# A minibinder for a DUF2911 domain

The target is a DUF2911 domain-containing protein from a Saprospiraceae bacterium, and the binder has 70 residues.

Target sequence: MKTKLLLLTLVVSLAACKHDPKPNQTTAPPVVQDNTTKEEAVPSVKVAFAKIDNDFLNKVRDQKPAPMITDSIWHHYVGISIRIKDPLIYKGDWIDLLPGGDYKSGKYSRTLDQGKFVFDEQSQKLELRSSQQDSSSEWRVKVDPDAMLLIGTEKYQNNPWQIKLVRKYAIPSESSGN

Starting binder sequence: MKYLTVKELENGNFDKIEVTYGGNYKLSIFDNDEETVFVKEYYDEEKDITEYKIYVEKDEELTSYSYEEK

The two are predicted to dock like this:
Amino acid sequence: MKTKLLLLTLVVSLAACKHDPKPNQTTAPPVVQDNTTKEEAVPSVKVAFAKIDNDFLNKVRDQKPAPMITDSIWHHYVGISIRIKDPLIYKGDWIDLLPGGDYKSGKYSRTLDQGKFVFDEQSQKLELRSSQQDSSSEWRVKVDPDAMLLIGTEKYQNNPWQIKLVRKYAIPSESSGN
Amino acid sequence: MKYLTVKELENGNFDKIEVTYGGNYKLSIFDNDEETVFVKEYYDEEKDITEYKIYVEKDEELTSYSYEEK
């Protein structure tokens, strides 16, 4: 269990441009940003998020177990959006969805974010709400034995994002330390 | 190597997942047991052409190509 941790600022992504802000469907996805100033500079686009409130905690408590998504550590591999030129900038990023409804995410040995999730098996929707950041995301999920696709929904403006994650059982090793 | 068009992907052995529409963009996924293909489609109104950027993931390797259609 302890080998499955954690956390990521990369759950929230931002473009690294010093140009005029483009009309941007701001995202709270685990992807984005190639060294951008990750600030309120994005507020020119309404950033939708929701806090972990009592209603959400009730859903977390009451959700059915989903071992297909909670039995492993998901490694980011491919992130595609309208604005990303390099789909591999998230390599080394990971997310761990814990059976109790906690999630953690990180990059290599660093834990960078945590919060709560709800997975609804009927709709195949996964909702994440950070406890550390003003960040939320919602994804339509397609899970296979070795991979998971996250397809952003409009609820938190994740809809420009498509992510392929690979099922593993440990956090990623540093590429230089292979 | 043969680059597949979106029409060929739609006729191929893939599950198609339409993802989002934003402005003149369309994002799609074509997925099967061997590979996942991500499609970024952009309609350029000034030129009246559609641009495609396609990413193919197979065996943890990613390749890409682009093309246009009138």

The site spans several target strands and their neighboring loops. It includes the hydrophobic residues V78, I80, I82, L149 and I151, along with Y77, Q162 and the positively charged R140, K142 and K164. The binder faces it with five strands.

All structures here are modelled, and every gain, loss or neutral effect is a computational estimate, not a measurement. Each candidate is compared with the parent sequence, meaning the best design up to that point.

## The binder's first two strands

Candidate 1 changes Y to V at position 25, where the tyrosine packs against target I82. Predicted binding is essentially unchanged, so the parent sequence stays. The valine hardly reaches I82, but binder Y21 now contacts target I82, N159 and P160, which may make up for the smaller side chain.

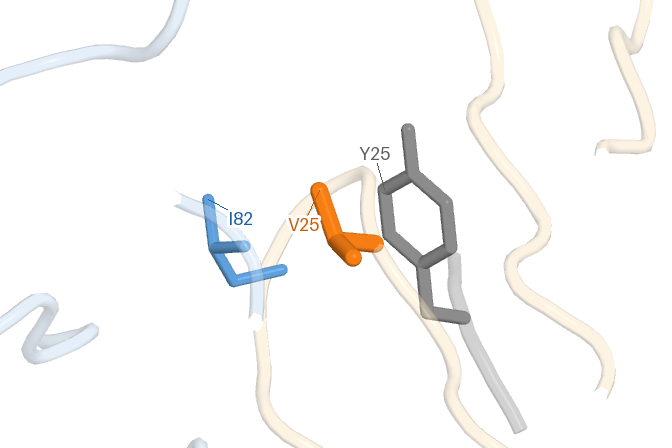
Y to V at position 25 near target I82, with the old side chain gray, the new one orange and target residues blue. Each close-up shows one of several predicted models, with close polar atoms joined by dashes; the discussion ignores those that don't recur across predictions.

Candidate 2 changes I to M at position 17 and E to Q at position 41. I17 rests on target I151, while E41 has no stable target contact. Predicted affinity increases, and both changes are carried forward. In a shifted pose, M17 reaches target K142 as well as I151, and binder Y21 settles against the target's loops. The longer, flexible methionine plausibly covers more surface, although its effect cannot be separated from that of Q41, which still makes no lasting contact.

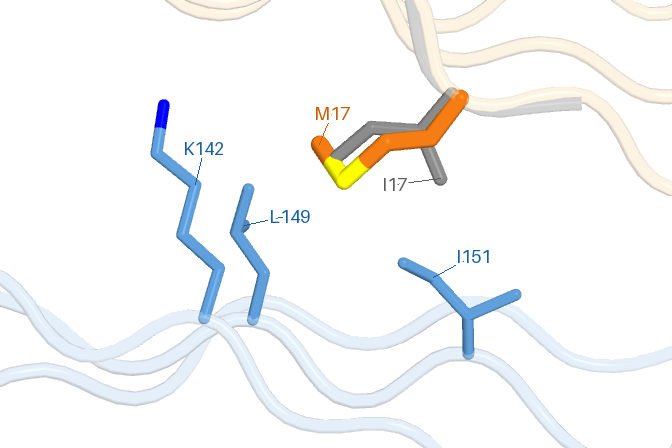
I to M at position 17 beside target K142, L149 and I151, with the old binder laid onto the new pose.

## The flanks around target Y77 and K142

Candidate 3 changes E to P at position 60. This loop glutamate forms a backbone hydrogen bond to target Y77 and a salt bridge with target K168. The change is predicted to be severely damaging and is dropped. No reliable bound arrangement emerges. Proline restricts the backbone, so it may force a loop shape that suits this edge poorly.

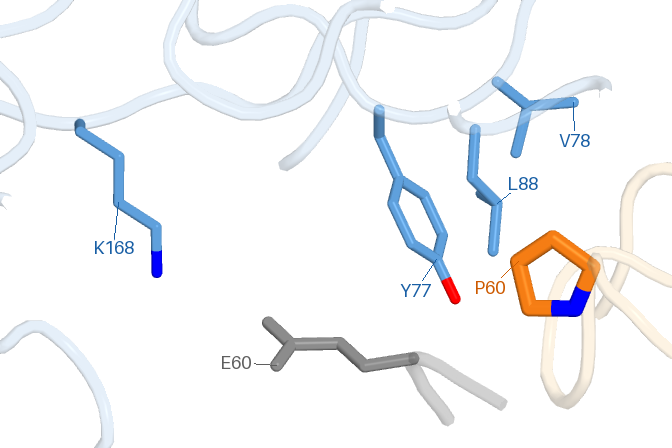
E to P at position 60 near target Y77, V78, L88 and K168, with the variant laid onto the earlier pose.

Candidate 4 changes M to H at position 17 and E to Q at position 57. M17 lies against target K142 and I151; E57 contacts target Y77 and forms a salt bridge with K164. By the model, this candidate is much less likely to bind, and it is set aside. Its placement is uncertain. Histidine brings polarity to a hydrophobic contact and glutamine removes a complementary charge, so either could be responsible.

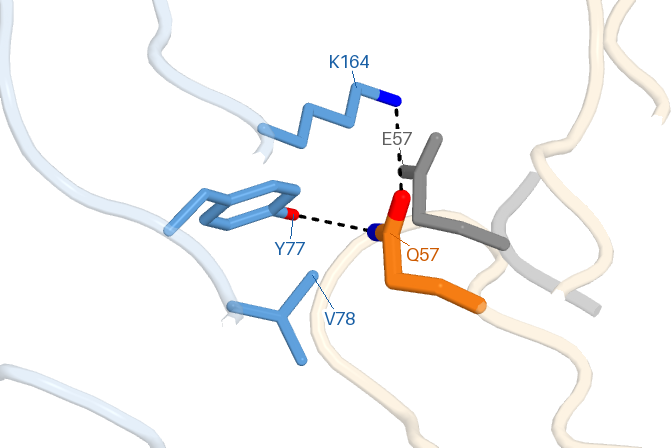
E to Q at position 57 near target Y77, V78 and K164.

Candidate 5 changes D to V at position 31 and Y to L at position 67. D31 pairs with target K142 and touches L149, but also sits near the like-charged D144. Y67 has no steady contact. Predicted affinity decreases, and the parent sequence stands. V31 packs against K142 and L149, but the pose moves and binder D15 also loses its salt bridge to K142. Losing both charge pairs may outweigh the relief of repulsion, though L67, still away from the target, could contribute.

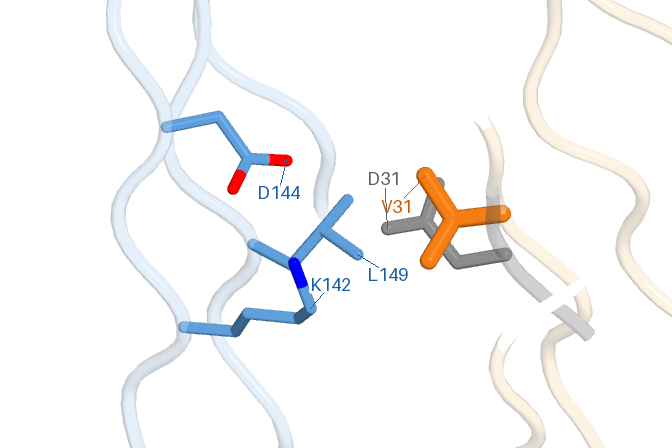
D to V at position 31 beside target K142, D144 and L149.

Candidate 6 changes E to T at position 68, a fifth-strand residue with no persistent target contact. The change is predicted to be tolerated, but offers no clear gain and is not kept. The pose shifts, yet threonine also stays off the target, which probably explains the neutral result.

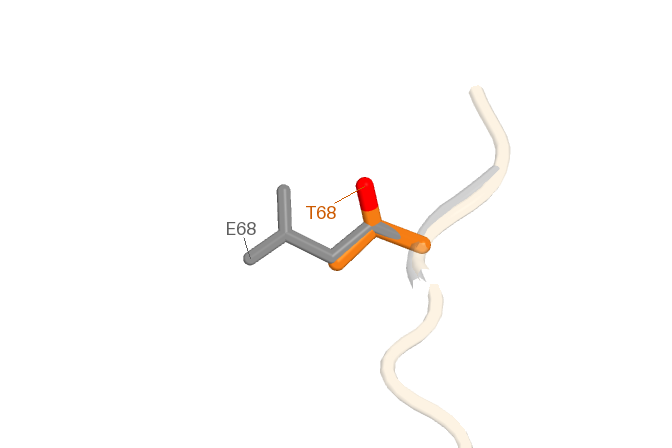
E to T at position 68, with the old binder laid onto the new pose and no target residue close enough to draw.

Candidate 7 changes Y to L at position 21, L to V at position 27 and D to E at position 31. Y21 contacts target I82, N159 and P160; L27 contacts I82, P160 and Q162; D31 meets K142 and L149. Predicted binding is sharply reduced, and the set is discarded. The model cannot place this binder with confidence. Shrinking two side chains that share a patch may leave it underfilled, but no single change can be blamed.

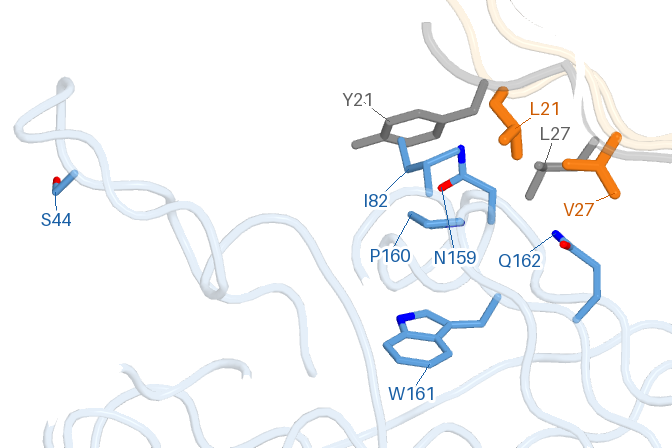
Y to L at position 21 and L to V at position 27 near target I82, N159, P160 and Q162.

Candidate 8 changes E to A at position 60, the glutamate bonded to target Y77 and K168. Predicted binding is improved, and this becomes the parent sequence. Alanine only grazes Y77, and some nearby contacts disappear. Across the interface, however, binder M17 gains target R140 and L149, and binder D15 packs against K142. Releasing the loop may let the binder settle better. Since the salt bridge is dispensable, the earlier trouble with proline more likely comes from its backbone constraint.

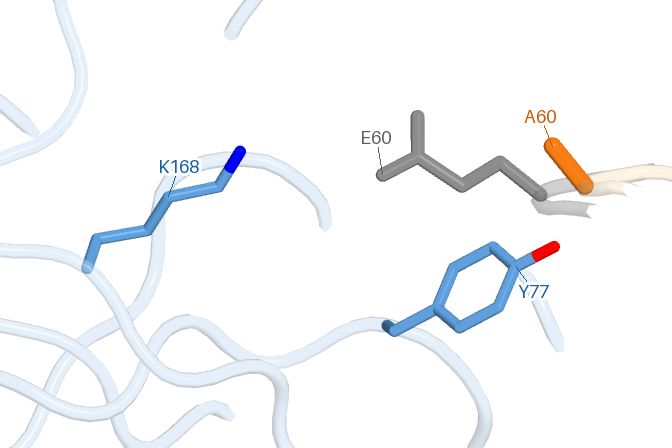
E to A at position 60 near target Y77 and K168.

## The center and the adjoining loops

Candidate 9 changes I to Q at position 29 and E to T at position 57. I29 packs against target I151 and Q162, while E57 hydrogen-bonds to target Y77 and pairs with K164. Predicted affinity decreases steeply, so neither change is retained. No trustworthy complex is obtained. A polar amide may fit poorly against I151. Both candidates that remove the charge at 57 fare badly, but each carries a second change, so the case for glutamate is only suggestive.

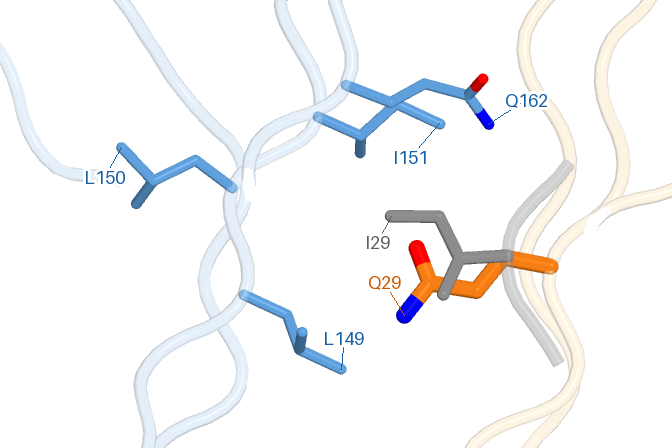
I to Q at position 29 near target L149, L150, I151 and Q162, with the variant laid onto the earlier pose.

Candidate 10 changes L to H at position 27, where leucine lies against target I82, P160 and Q162. The model makes this binder far less likely to bind, and the leucine stays. Histidine touches target S81 and I82 and hydrogen-bonds to Q162, but the pose shifts and binder M17 and E18 lose their contacts with target R140. The new hydrogen bond apparently does not pay for placing a rigid, polar ring in this central spot.

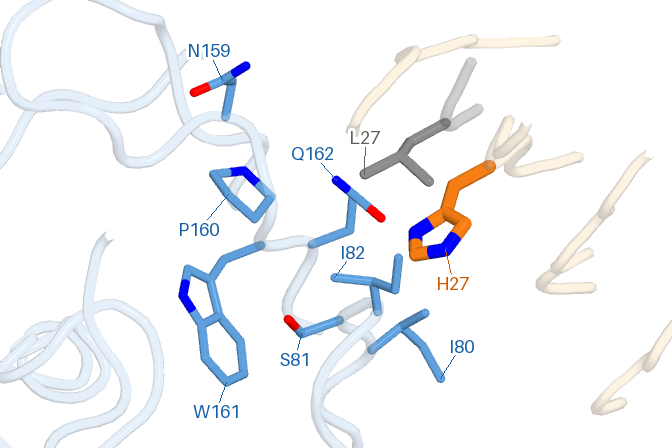
L to H at position 27 among target S81, I82, P160 and Q162.

Candidate 11 changes Y to F at position 21, whose ring contacts target I82, N159 and P160. Predicted binding is reduced, and the change is dropped. Phenylalanine keeps those partners, but binder M17 and E18 lose target R140, and binder T20 loses a backbone hydrogen bond to N159. The hydroxyl may help position the first strand, although the contacts do not show how.

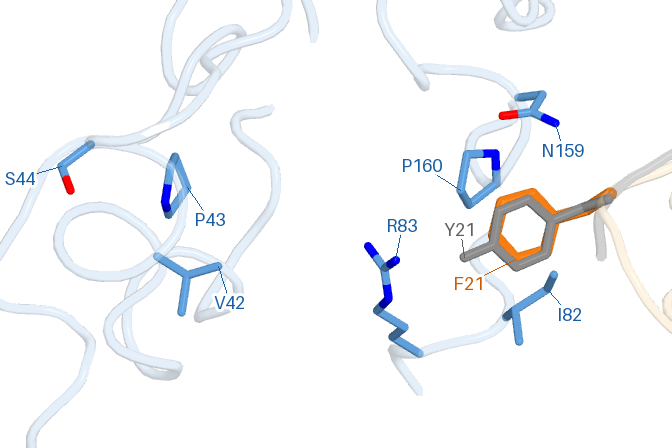
Y to F at position 21 near target I82, N159 and P160.

Candidate 12 changes V to I at position 19, L to V at position 27 and K to E at position 53. V19 touches target I151 and N159, L27 touches I82, P160 and Q162, and K53 has no steady partner. The combination is predicted to be advantageous, and all three enter the parent sequence. With the binder repositioned, I19 contacts target R140, I151 and T153, V27 contacts I151 and Q162, and E53 stays clear. Binder Y21 leaves I82, packs against E154 and hydrogen-bonds to the backbone of G152. Better packing around I151 is a plausible reason, though no change is isolated. V27 also appears in candidate 7, so its value seems to depend on the accompanying residues.

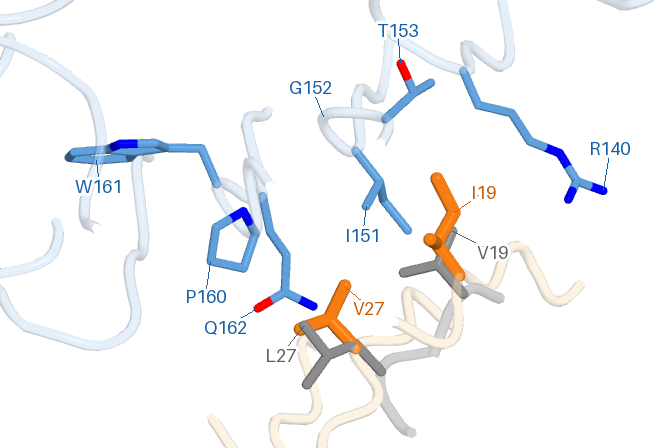
L to V at position 27 and V to I at position 19 near target R140, I151, T153 and Q162.

## The rim of the interface

Candidate 13 changes E to K at position 45, in a loop, and S to H at position 64, in the fifth strand. Neither original residue holds a target contact. Predicted affinity increases, and both changes are carried forward. H64 only brushes target K85 and K45 has no stable partner, so the contacts do not explain the gain.

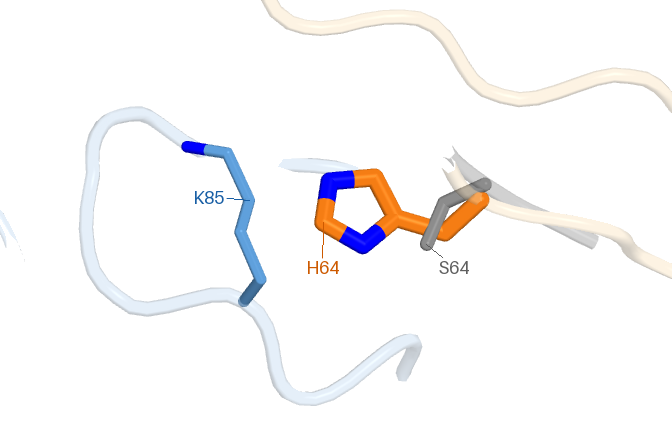
S to H at position 64 near target K85, with the old binder laid onto the new pose.

Candidate 14 changes S to R at position 66, which has no regular contact with the target. Predicted binding stays about level, and the parent sequence is retained. The pose shifts and binder K40 loses target S81. Arginine finds no lasting partner, which may be why it matters little.

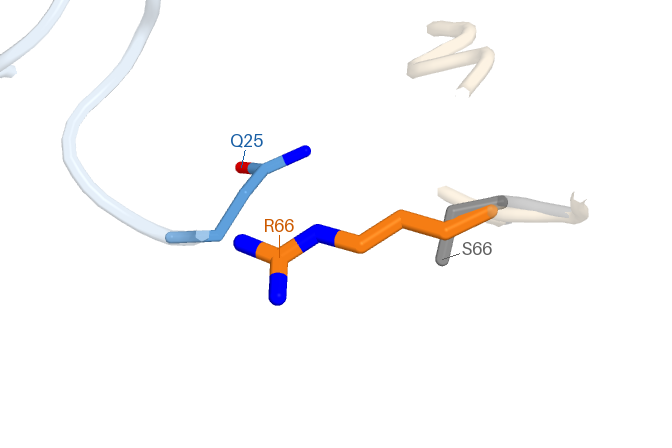
S to R at position 66 near target Q25, with the old binder laid onto the new pose.

Candidate 15 changes E to I at position 51 and E to M at position 68. Neither glutamate steadily touches the target. This pair is predicted to be damaging and is not kept. The new side chains also stay off the target, but the binder moves. It gains hydrogen bonds to target E154 and K85, while binder K40 loses S81 and Q162 and binder Y25 loses P160. The effect is presumably indirect, and its source is unclear.

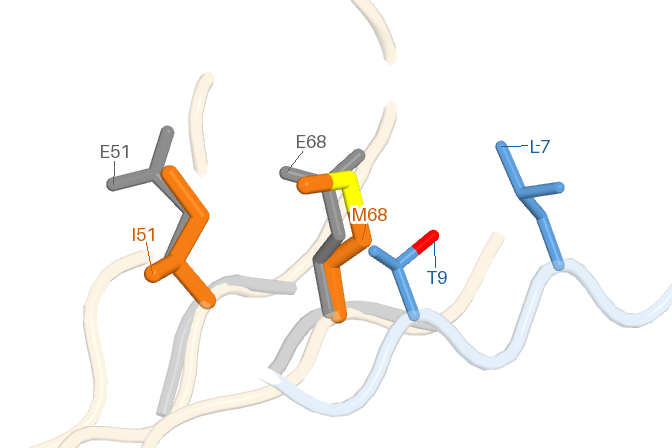
E to I at position 51 and E to M at position 68 with target L7 and T9, the old binder laid onto the new pose.

Candidate 16 changes K to Q at position 40, K to H at position 47 and S to R at position 66. K40 packs against target S81, I82 and P160 and hydrogen-bonds to Q162; the other two have no steady contacts. The predicted effect is neutral, and the parent sequence stays. Q40 keeps S81 and I82, while H47 and R66 remain unengaged. Binder K40's and V39's hydrogen bonds to Q162 are gone, but binder T36 gains target L149, perhaps compensating.

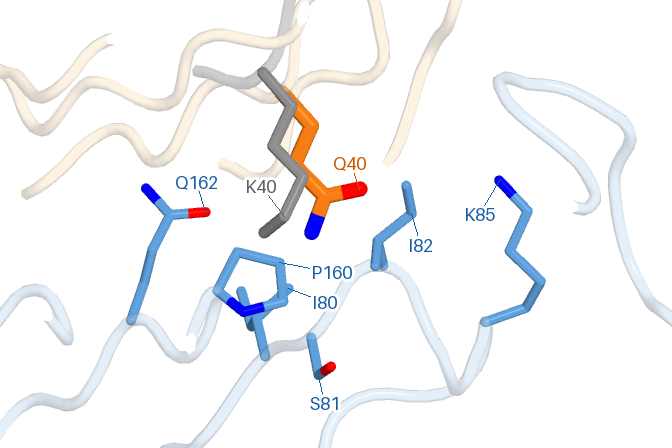
K to Q at position 40 near target S81, I82, P160 and Q162.

## The interface as a whole

The best design is candidate 13, which carries M17, I19, V27, Q41, K45, E53, A60 and H64. Its predicted binding is greatly improved over the start, and its interface is modelled with confidence.

Final binder sequence: MKYLTVKELENGNFDKMEITYGGNYKVSIFDNDEETVFVKQYYDKEKDITEYEIYVEKDAELTHYSYEEK

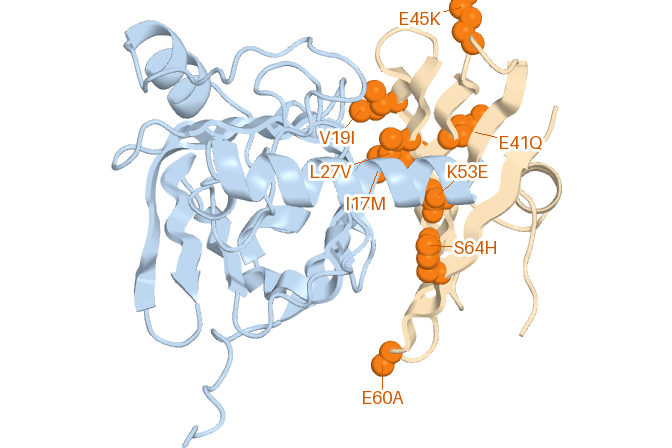
The final complex, with the target pale blue, the binder pale orange and side chains that differ from the start as orange spheres.

The predictions favor a hydrophobic center over target L149, I151 and the adjacent Q162, supplied by binder M17, I19, V27 and I29. Binder F38 and Y55 extend this cover toward target V78, I80 and P87, and tyrosine is preferred to phenylalanine at binder position 21. On the flanks, the favored designs keep acidic residues facing lysines: binder D15 and D31 at target K142, and binder E57 at target K164. Alanine suits binder position 60, while positions 25, 40 and 66 appear more permissive.

The predictions argue most directly against proline at binder position 60 and histidine at 27. With less certainty, because the changes come in groups, they also disfavor polar side chains at 17 and 29, loss of the negative charge at 31 or 57, and hydrophobic replacement of the glutamates at 51 and 68 together.